# A minibinder for a putative pre-16S rRNA nuclease

Our target is a putative pre-16S rRNA nuclease from Betaproteobacteria.

Target sequence: MTQFNTYDLKEIIEKKGSVLAFDLGIKKIGVAVGNNVLKTSRNLITFYSKNKNQRIEKIKQLVNEWQPVYLVLGLPLNQDLSANDTTKFCINTAKDIEKNINLPIFFVNENYSSTSAEEFIKDLGNKKQKNNNALVDQVAANIILQSHFNEVEKQMRSLDA

Starting binder: MSEDEQIEKMLKRLKKIKEKQEYRAKKNGQDDSGLIDIIILAALPVLIRMIDEDEMDEFLDELYNAESPEEMIKIIKEFKEKIKKNQ

Computed backbone of the complex, before any changes:
């Protein structure tokens, strides 16, 4: 088997433009923005929310500002699929986004990409020593978005083979 | 049933699907564990849009009974299209 297509590549290929990625935490959310044509991404912001309504309103503001063609969400899913508070929060937040924002949503499993995130964060932290937590969350969101672009590229290569 | 309980039920069903599909691949001499994890992740956008418990059960049953990763992907695409038409 040389091909595997877990993403709807039709949706991704047809939707060229900006993409927002989110590292969802219960208290704070890191955000990155990227361009899915250039496969570039950068840190954007971290925001705090007291409740569901504030969280969704902030995400709506970001969507209005950046006009993304789709969203990417990190999901900390254990290999045994056991539920924990963070996993349930991320899934519930994705459901809230789906109800309130008419954009495609794609997931990246943070547990597979968290080694890369830890390595990047470690390198940055060692040089700065006093990293603010907001920067760390934004870096994690950036890595989520890069993982998404890498996976799309792998699947497109498989289609060409 | 609470939102958390619905998610826990869904994840338990996905766990059974993962275990069966990994067992099938292993019996066939294939190392598909990474691929099956990606397919499970691809099913989540479909599941979070489903409000009908019978439709969710049908989708999960089809994934459970799938005989290959290609069939699982086909099932996900078919149900994704069903949900788009119901909106």
């Amino acid at each position: 088997m040389t091909q595997f297509n877990t993403y709807d590549l039709k949706e991704i290929i047809e939707k060229k433009g900006s993409v927002l990625a989110f590292d969802l935490g219960i208290k704070k959310i890191g955000v990155a923005v990227g361009n899915n044509v250039l496969k570039t991404s950068r840190n954007l912001i971290t925001f705090y929310s007291k409740n569901k309504n504030q969280r969704i309103e902030k995400i709506k503001q970001l969507v209005n500002e950046w006009q993304p063609v789709y969203l990417v969400l990190g999901l900390p899913l254990n290999q045994d699929l056991s539920a924990n508070d963070t996993t349930k929060f991320c899934i519930n937040t994705a459901k809230d986004i789906e109800k309130n924002i008419n954009l495609p949503i794609f997931f990246v499993n943070e547990n597979y990409s968290s080694t890369s995130a830890e390595e990047f964060i470690k390198d940055l932290g060692n040089k700065k020593q006093k990293n603010n937590n907001a920067l760390v969350d934004q870096v994690a969101a950036n890595i989520i978005l890069q993982s998404h672009f890498n996976e799309v590229e792998k699947q497109m290569r498989s289609l060409d083979a | 049933m609470s939102e958390d309980e619905q998610i826990e039920k869904m994840l338990k069903r996905l766990k059974k699907i993962k275990e069966k599909q990994e067992y099938r691949a292993k019996k066939n001499g294939q190392d598909d564990s990474g691929l099956i994890d990606i397919i499970i992740l691809a099913a989540l956008p479909v599941l979070i849009r489903m409000i009908d418990e019978d439709e969710m059960d049908e989708f999960l049953d089809e994934l459970y009974n799938a005989e290959s990763p290609e069939e699982m992907i086909k099932i996900i695409k078919e149900f994704k299209e069903k949900i788009k038409k119901n909106q």

Nothing here is measured; every structure and every outcome is a computed prediction.

## Binder helices 1 and 4

We begin with I7D and K18N, both in helix 1. This variant should bind far less avidly than the template, our best design so far, which for now is the starting binder. In the template, I7 rests against target K88, I91 and N92, while K18 lies on target L81 and hydrogen-bonds to the backbone of Q79. The variant cannot be placed on the target with confidence. A charge beside I91 and a shorter reach toward Q79 could both hurt, and we cannot separate them.

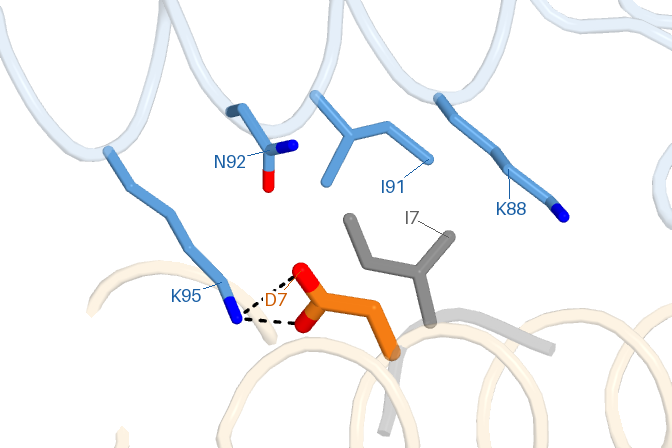
I7D near target K88, I91, N92 and K95, with the old side chain gray, the new one orange and target residues blue. Only one of the repeated predictions is pictured each time, with dashes for its possible hydrogen bonds; the text follows the consensus of the predictions, so the two can differ.

Next is K84D, in helix 4, and the prediction is a tighter binder. K84 forms a salt bridge with target E11, whereas D84 makes no lasting contact, and binder L41 also loses touch with target N109. The contacts do not explain the gain, but K84D joins the template.

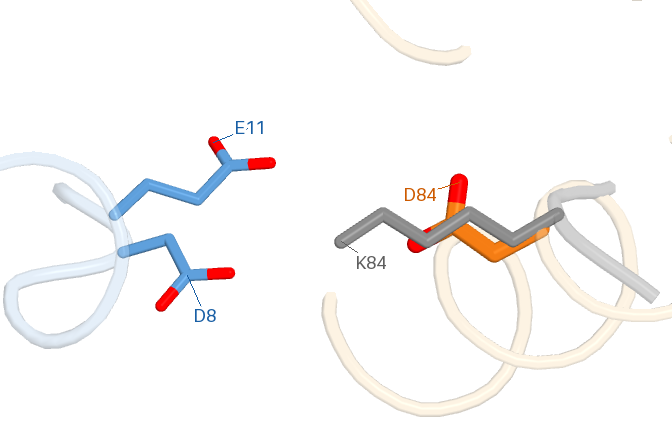
K84D beside target D8 and E11.

## Helix 2 and the target's strands

Following I40M, in helix 2, we expect the target to be bound less well. Both side chains only graze target L81. The more flexible methionine gains nothing visible, and the cause of the decline is unclear. We keep I40.

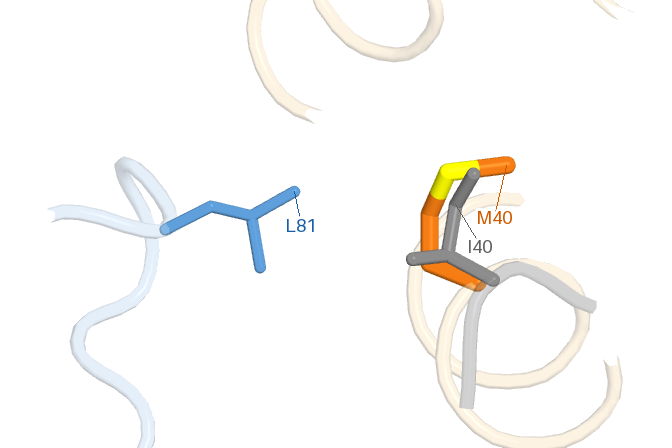
I40M beside target L81.

Per the model, P45A probably enhances recognition of the target. Proline and alanine both sit against F107, on a target strand, but the neighboring binder L44 now also reaches target L75 and I91. Proline lacks the amide hydrogen that a helix uses for backbone bonding, so alanine may let helix 2 settle more snugly. We carry P45A forward.

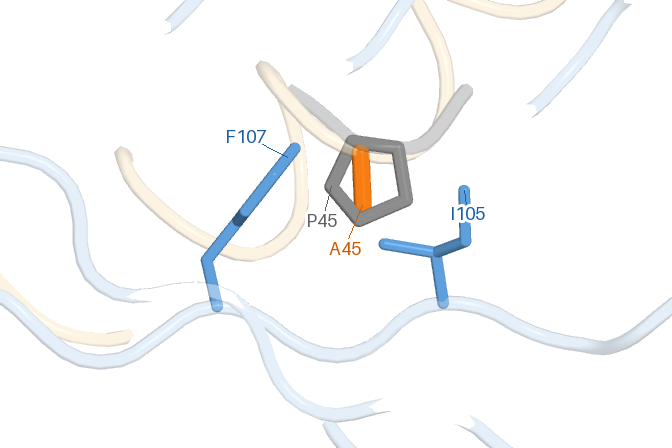
P45A with target I105 and F107.

Now we pair L44I in helix 2 with K80N in helix 4, and get a stronger predicted hit. I44 keeps target L75 and F107 but lets go of I91. N80 merely brushes target D8, with which K80 forms a salt bridge. Elsewhere, binder L41 gains target F107, and binder I73 gains target N5 as binder K77 loses its hydrogen bond to that residue's backbone. Neither mutation can claim the credit alone, and both enter the template.

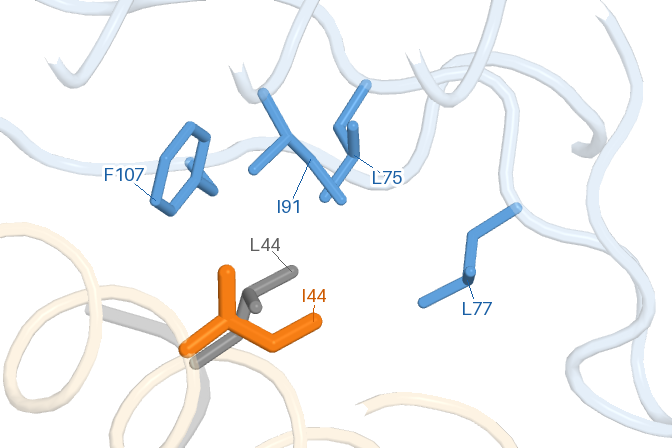
L44I among target L75, L77, I91 and F107.

With M10L in helix 1 and L35H in helix 2, the target should be engaged about as well as before. M10 touches target I91, and L35 touches target T2 and F4. Neither replacement holds a steady contact, although binder I48 picks up target I105. The lost contacts may be dispensable, or offset by that gain. The template stands.

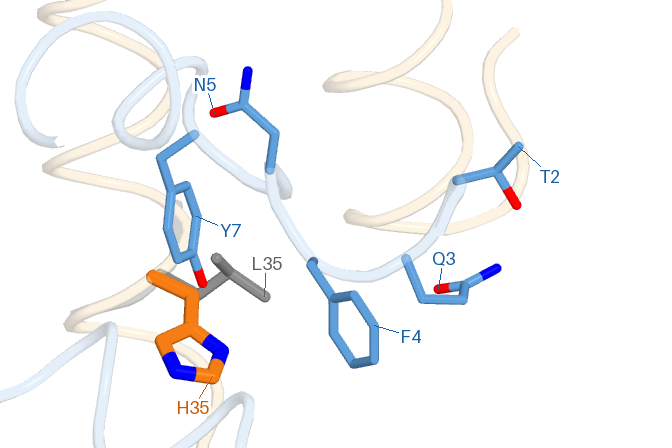
L35H near target T2, Q3, F4, N5 and Y7.

The L41Y mutant should bind less avidly than the template. L41, in helix 2, leans on target F107. Tyrosine keeps that contact, adds target L75 and L77, and meets N109, hydrogen-bonding to its side chain and to the backbone of L75. So a richer set of contacts need not help: perhaps the ring crowds the site, or its hydroxyl is costly to take out of water. L41 stays.

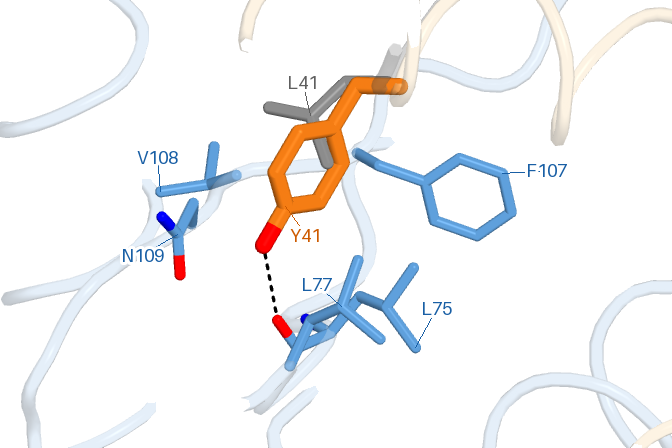
L41Y with target L75, L77, F107, V108 and N109.

## Where helices 1 and 2 meet the target

For K15R, in helix 1, predicted binding is on par with the template. Both residues lie against D80 and L81 in a target loop. Either long, positive side chain seems to suit this spot, and we retain lysine.

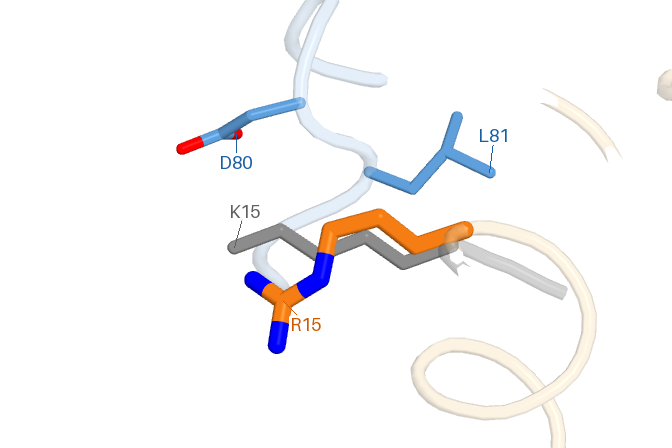
K15R against target D80 and L81.

Following L41E, we expect the target to be bound far worse. Glutamate gives up leucine's contact with target F107 and hydrogen-bonds to N109 instead. Binder I44 gains target L77, while binder I38 loses target E151 and I73 loses N5. A hydrogen bond is probably poor payment for putting a charge on this greasy surface. Together with tyrosine, this suggests that position 41 prefers a medium-sized, nonpolar residue, so we keep leucine.

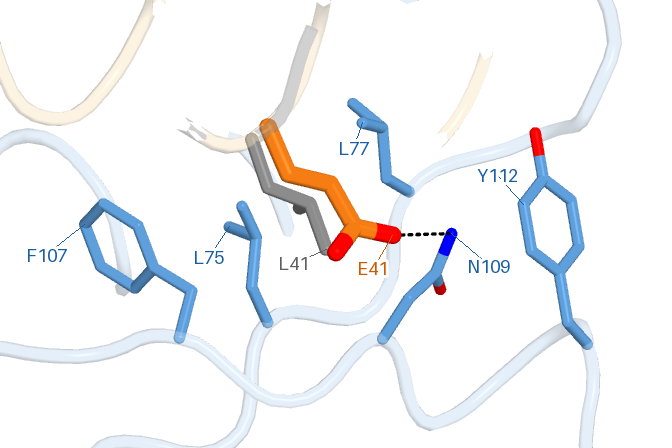
L41E with target L75, L77, F107, N109 and Y112.

Per the model, I7W probably impairs recognition severely. Of isoleucine's partners, target K88, I91 and N92, tryptophan keeps only I91, and binder M10 and L11 both lose their hold on that same residue. The large ring may prop helix 1 away from the target helix. Being hydrophobic is apparently not enough, and I7 remains.

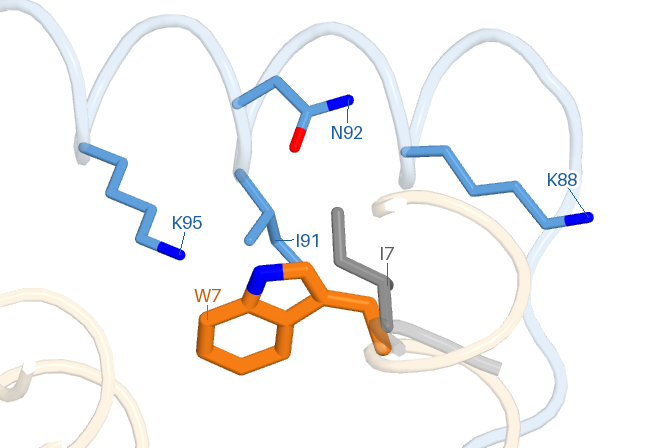
I7W facing target K88, I91, N92 and K95.

The binder with A45L is a weaker predicted hit. Leucine still touches target F107 and adds I105, but binder I48 comes off F107 and binder I73 off target N5. Alanine has now outperformed both proline and leucine, which suggests that this position in helix 2 needs something small and helix-friendly. We keep it.

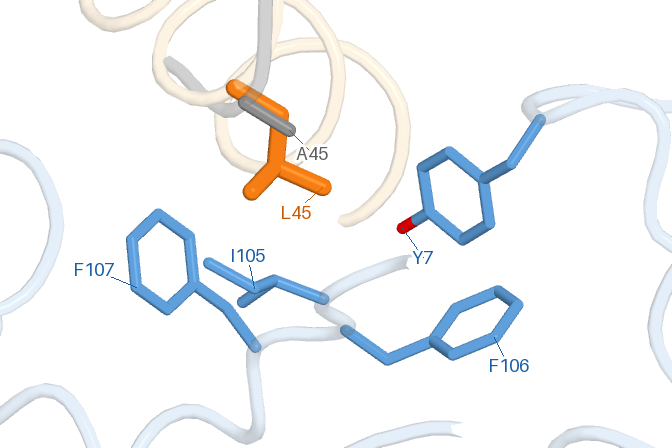
A45L near target Y7, I105, F106 and F107.

## Helix 4 and the target's N-terminus

With K77R in place, the target should be engaged about as well as by the template. Lysine just skims target Y7 and D8, while arginine settles against N5 and D8. The charge is unchanged, and the closer contact brings no evident benefit, so we leave K77.

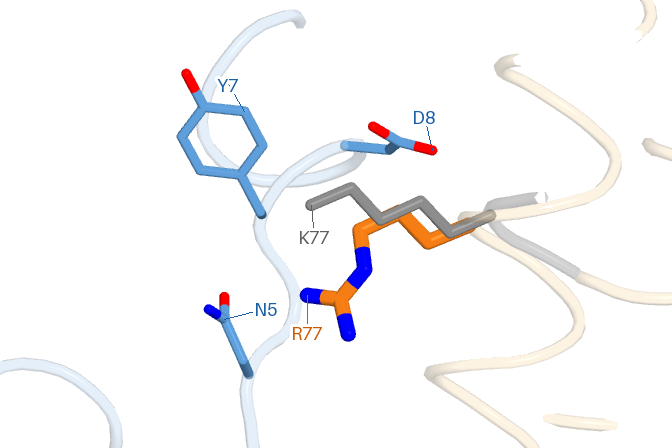
K77R near target N5, Y7 and D8.

The I73L mutant should likewise bind much as the template does. I73 rests on target F4 and N5, and leucine holds on to neither. This patch seems to contribute little, and the template is unchanged.

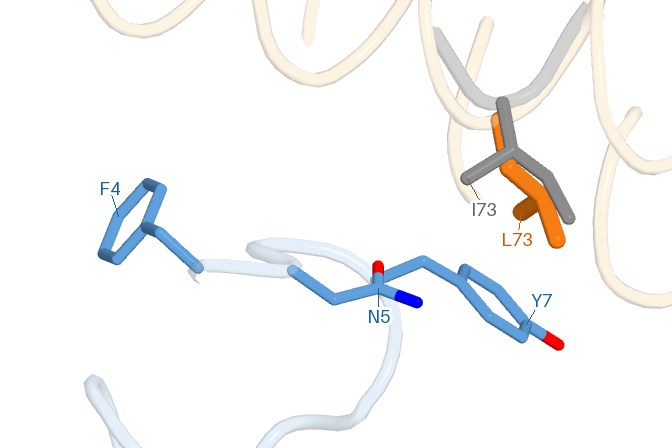
I73L near target F4, N5 and Y7.

## The binder's hydrophobic face

Combining I7Q in helix 1 with I48V in helix 2 gives a far looser predicted binder. Q7 still touches target K88 and I91, and it hydrogen-bonds to N92, while binder D4 loses its own bond to N92. V48 keeps isoleucine's partners, target A94, K95 and F107, and binder I73 loses target N5. Glutamine may displace a useful bond, or valine may underfill its site; we cannot assign the blame. Neither is kept.

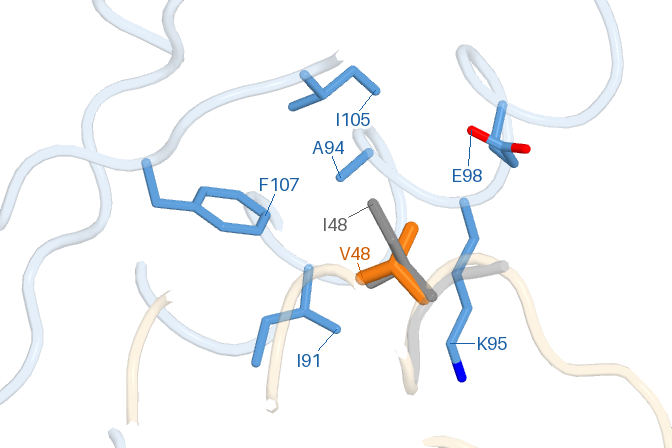
I48V among target I91, A94, K95, E98, I105 and F107.

Following I48R, we expect the target to be bound far worse. The binder is modelled in a different pose, with residue 48 away from target A94, K95 and F107. Arginine instead forms salt bridges with target D23 and D137, touches Q129 and V136, and hydrogen-bonds to the backbone at L77, K130 and N131. The original site probably cannot take a long, charged side chain, and the new contacts do not compensate. I48 stays.

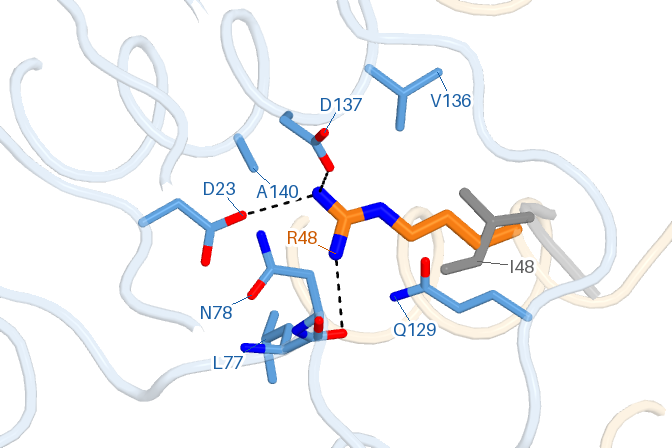
I48R, with the old binder laid onto the new pose, near target D23, L77, Q129, V136 and D137.

Per the model, I44P probably impairs recognition drastically. I44 lies against target L75 and F107, and with proline there is no reliable pose. The mutation trims a nonpolar side chain and probably distorts helix 2 as well. We keep I44.

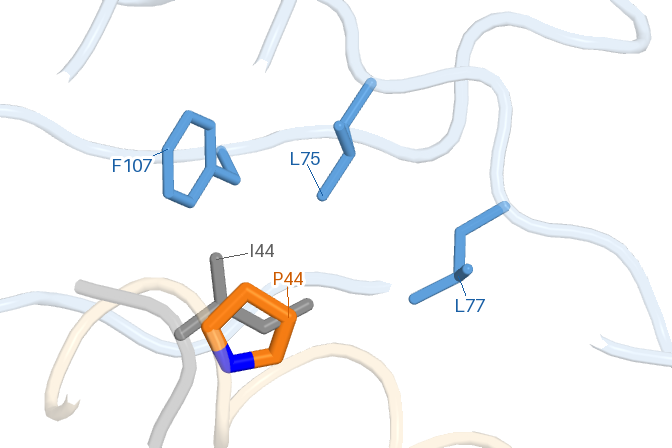
I44P with target L75, L77 and F107.

The binder with A42L, also in helix 2, is a stronger predicted hit. Alanine has no steady partner in the template, whereas leucine reaches target I12 and F106. Binder I38 gains target Q155, I48 gains I105, and K77 forms a salt bridge with E11, although I73 loses N5. Leucine seems to fill vacant space beside a hydrophobic surface, and we carry it forward.

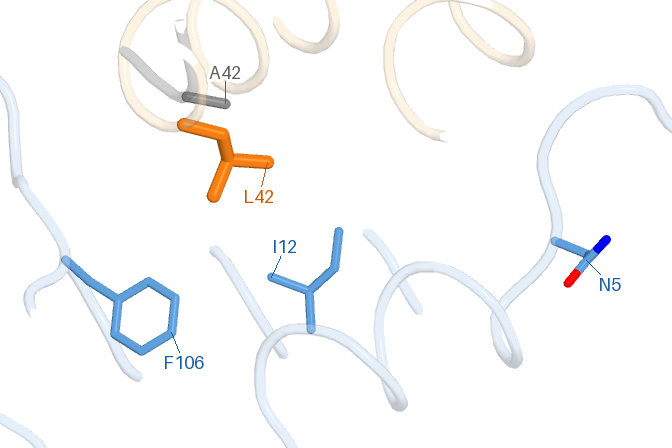
A42L with target N5, I12 and F106.

## The whole interface

The best design carries A42L, L44I, P45A, K80N and K84D. Its modelled interface is confident, and it is predicted to bind far better than the starting binder.

Final binder: MSEDEQIEKMLKRLKKIKEKQEYRAKKNGQDDSGLIDIIILLAIAVLIRMIDEDEMDEFLDELYNAESPEEMIKIIKEFNEKIDKNQ

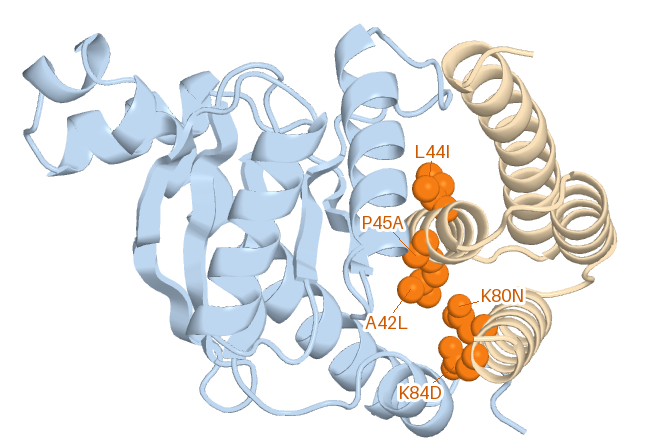
The final complex, with the target pale blue, the binder pale orange and side chains that differ from the start as orange spheres.

So what does this target want? The predictions favor an unbroken helix 2 presenting nonpolar side chains to the target strands around F107. That means leucine at binder position 41, isoleucine at 44 and 48, a small alanine at 45, and leucine at 42 to reach target I12 and F106. On helix 1, they favor isoleucine at 7 against target K88 and I91.

Polar contacts border this core: binder D4 with target N92, E8 with K88, K18 with the backbone of Q79, R49 with E98, and K77 with D8 and E11. Their individual worth is largely untested. Binder positions 15 and 77 accept lysine or arginine, and 73 tolerates leucine.

The predictions argue against proline at binder positions 44 and 45, charge at 41 or 48, methionine at 40, and extra bulk at 7, 41 or 45. Added hydrogen bonds and salt bridges do not appear to make up for disturbing the close hydrophobic fit.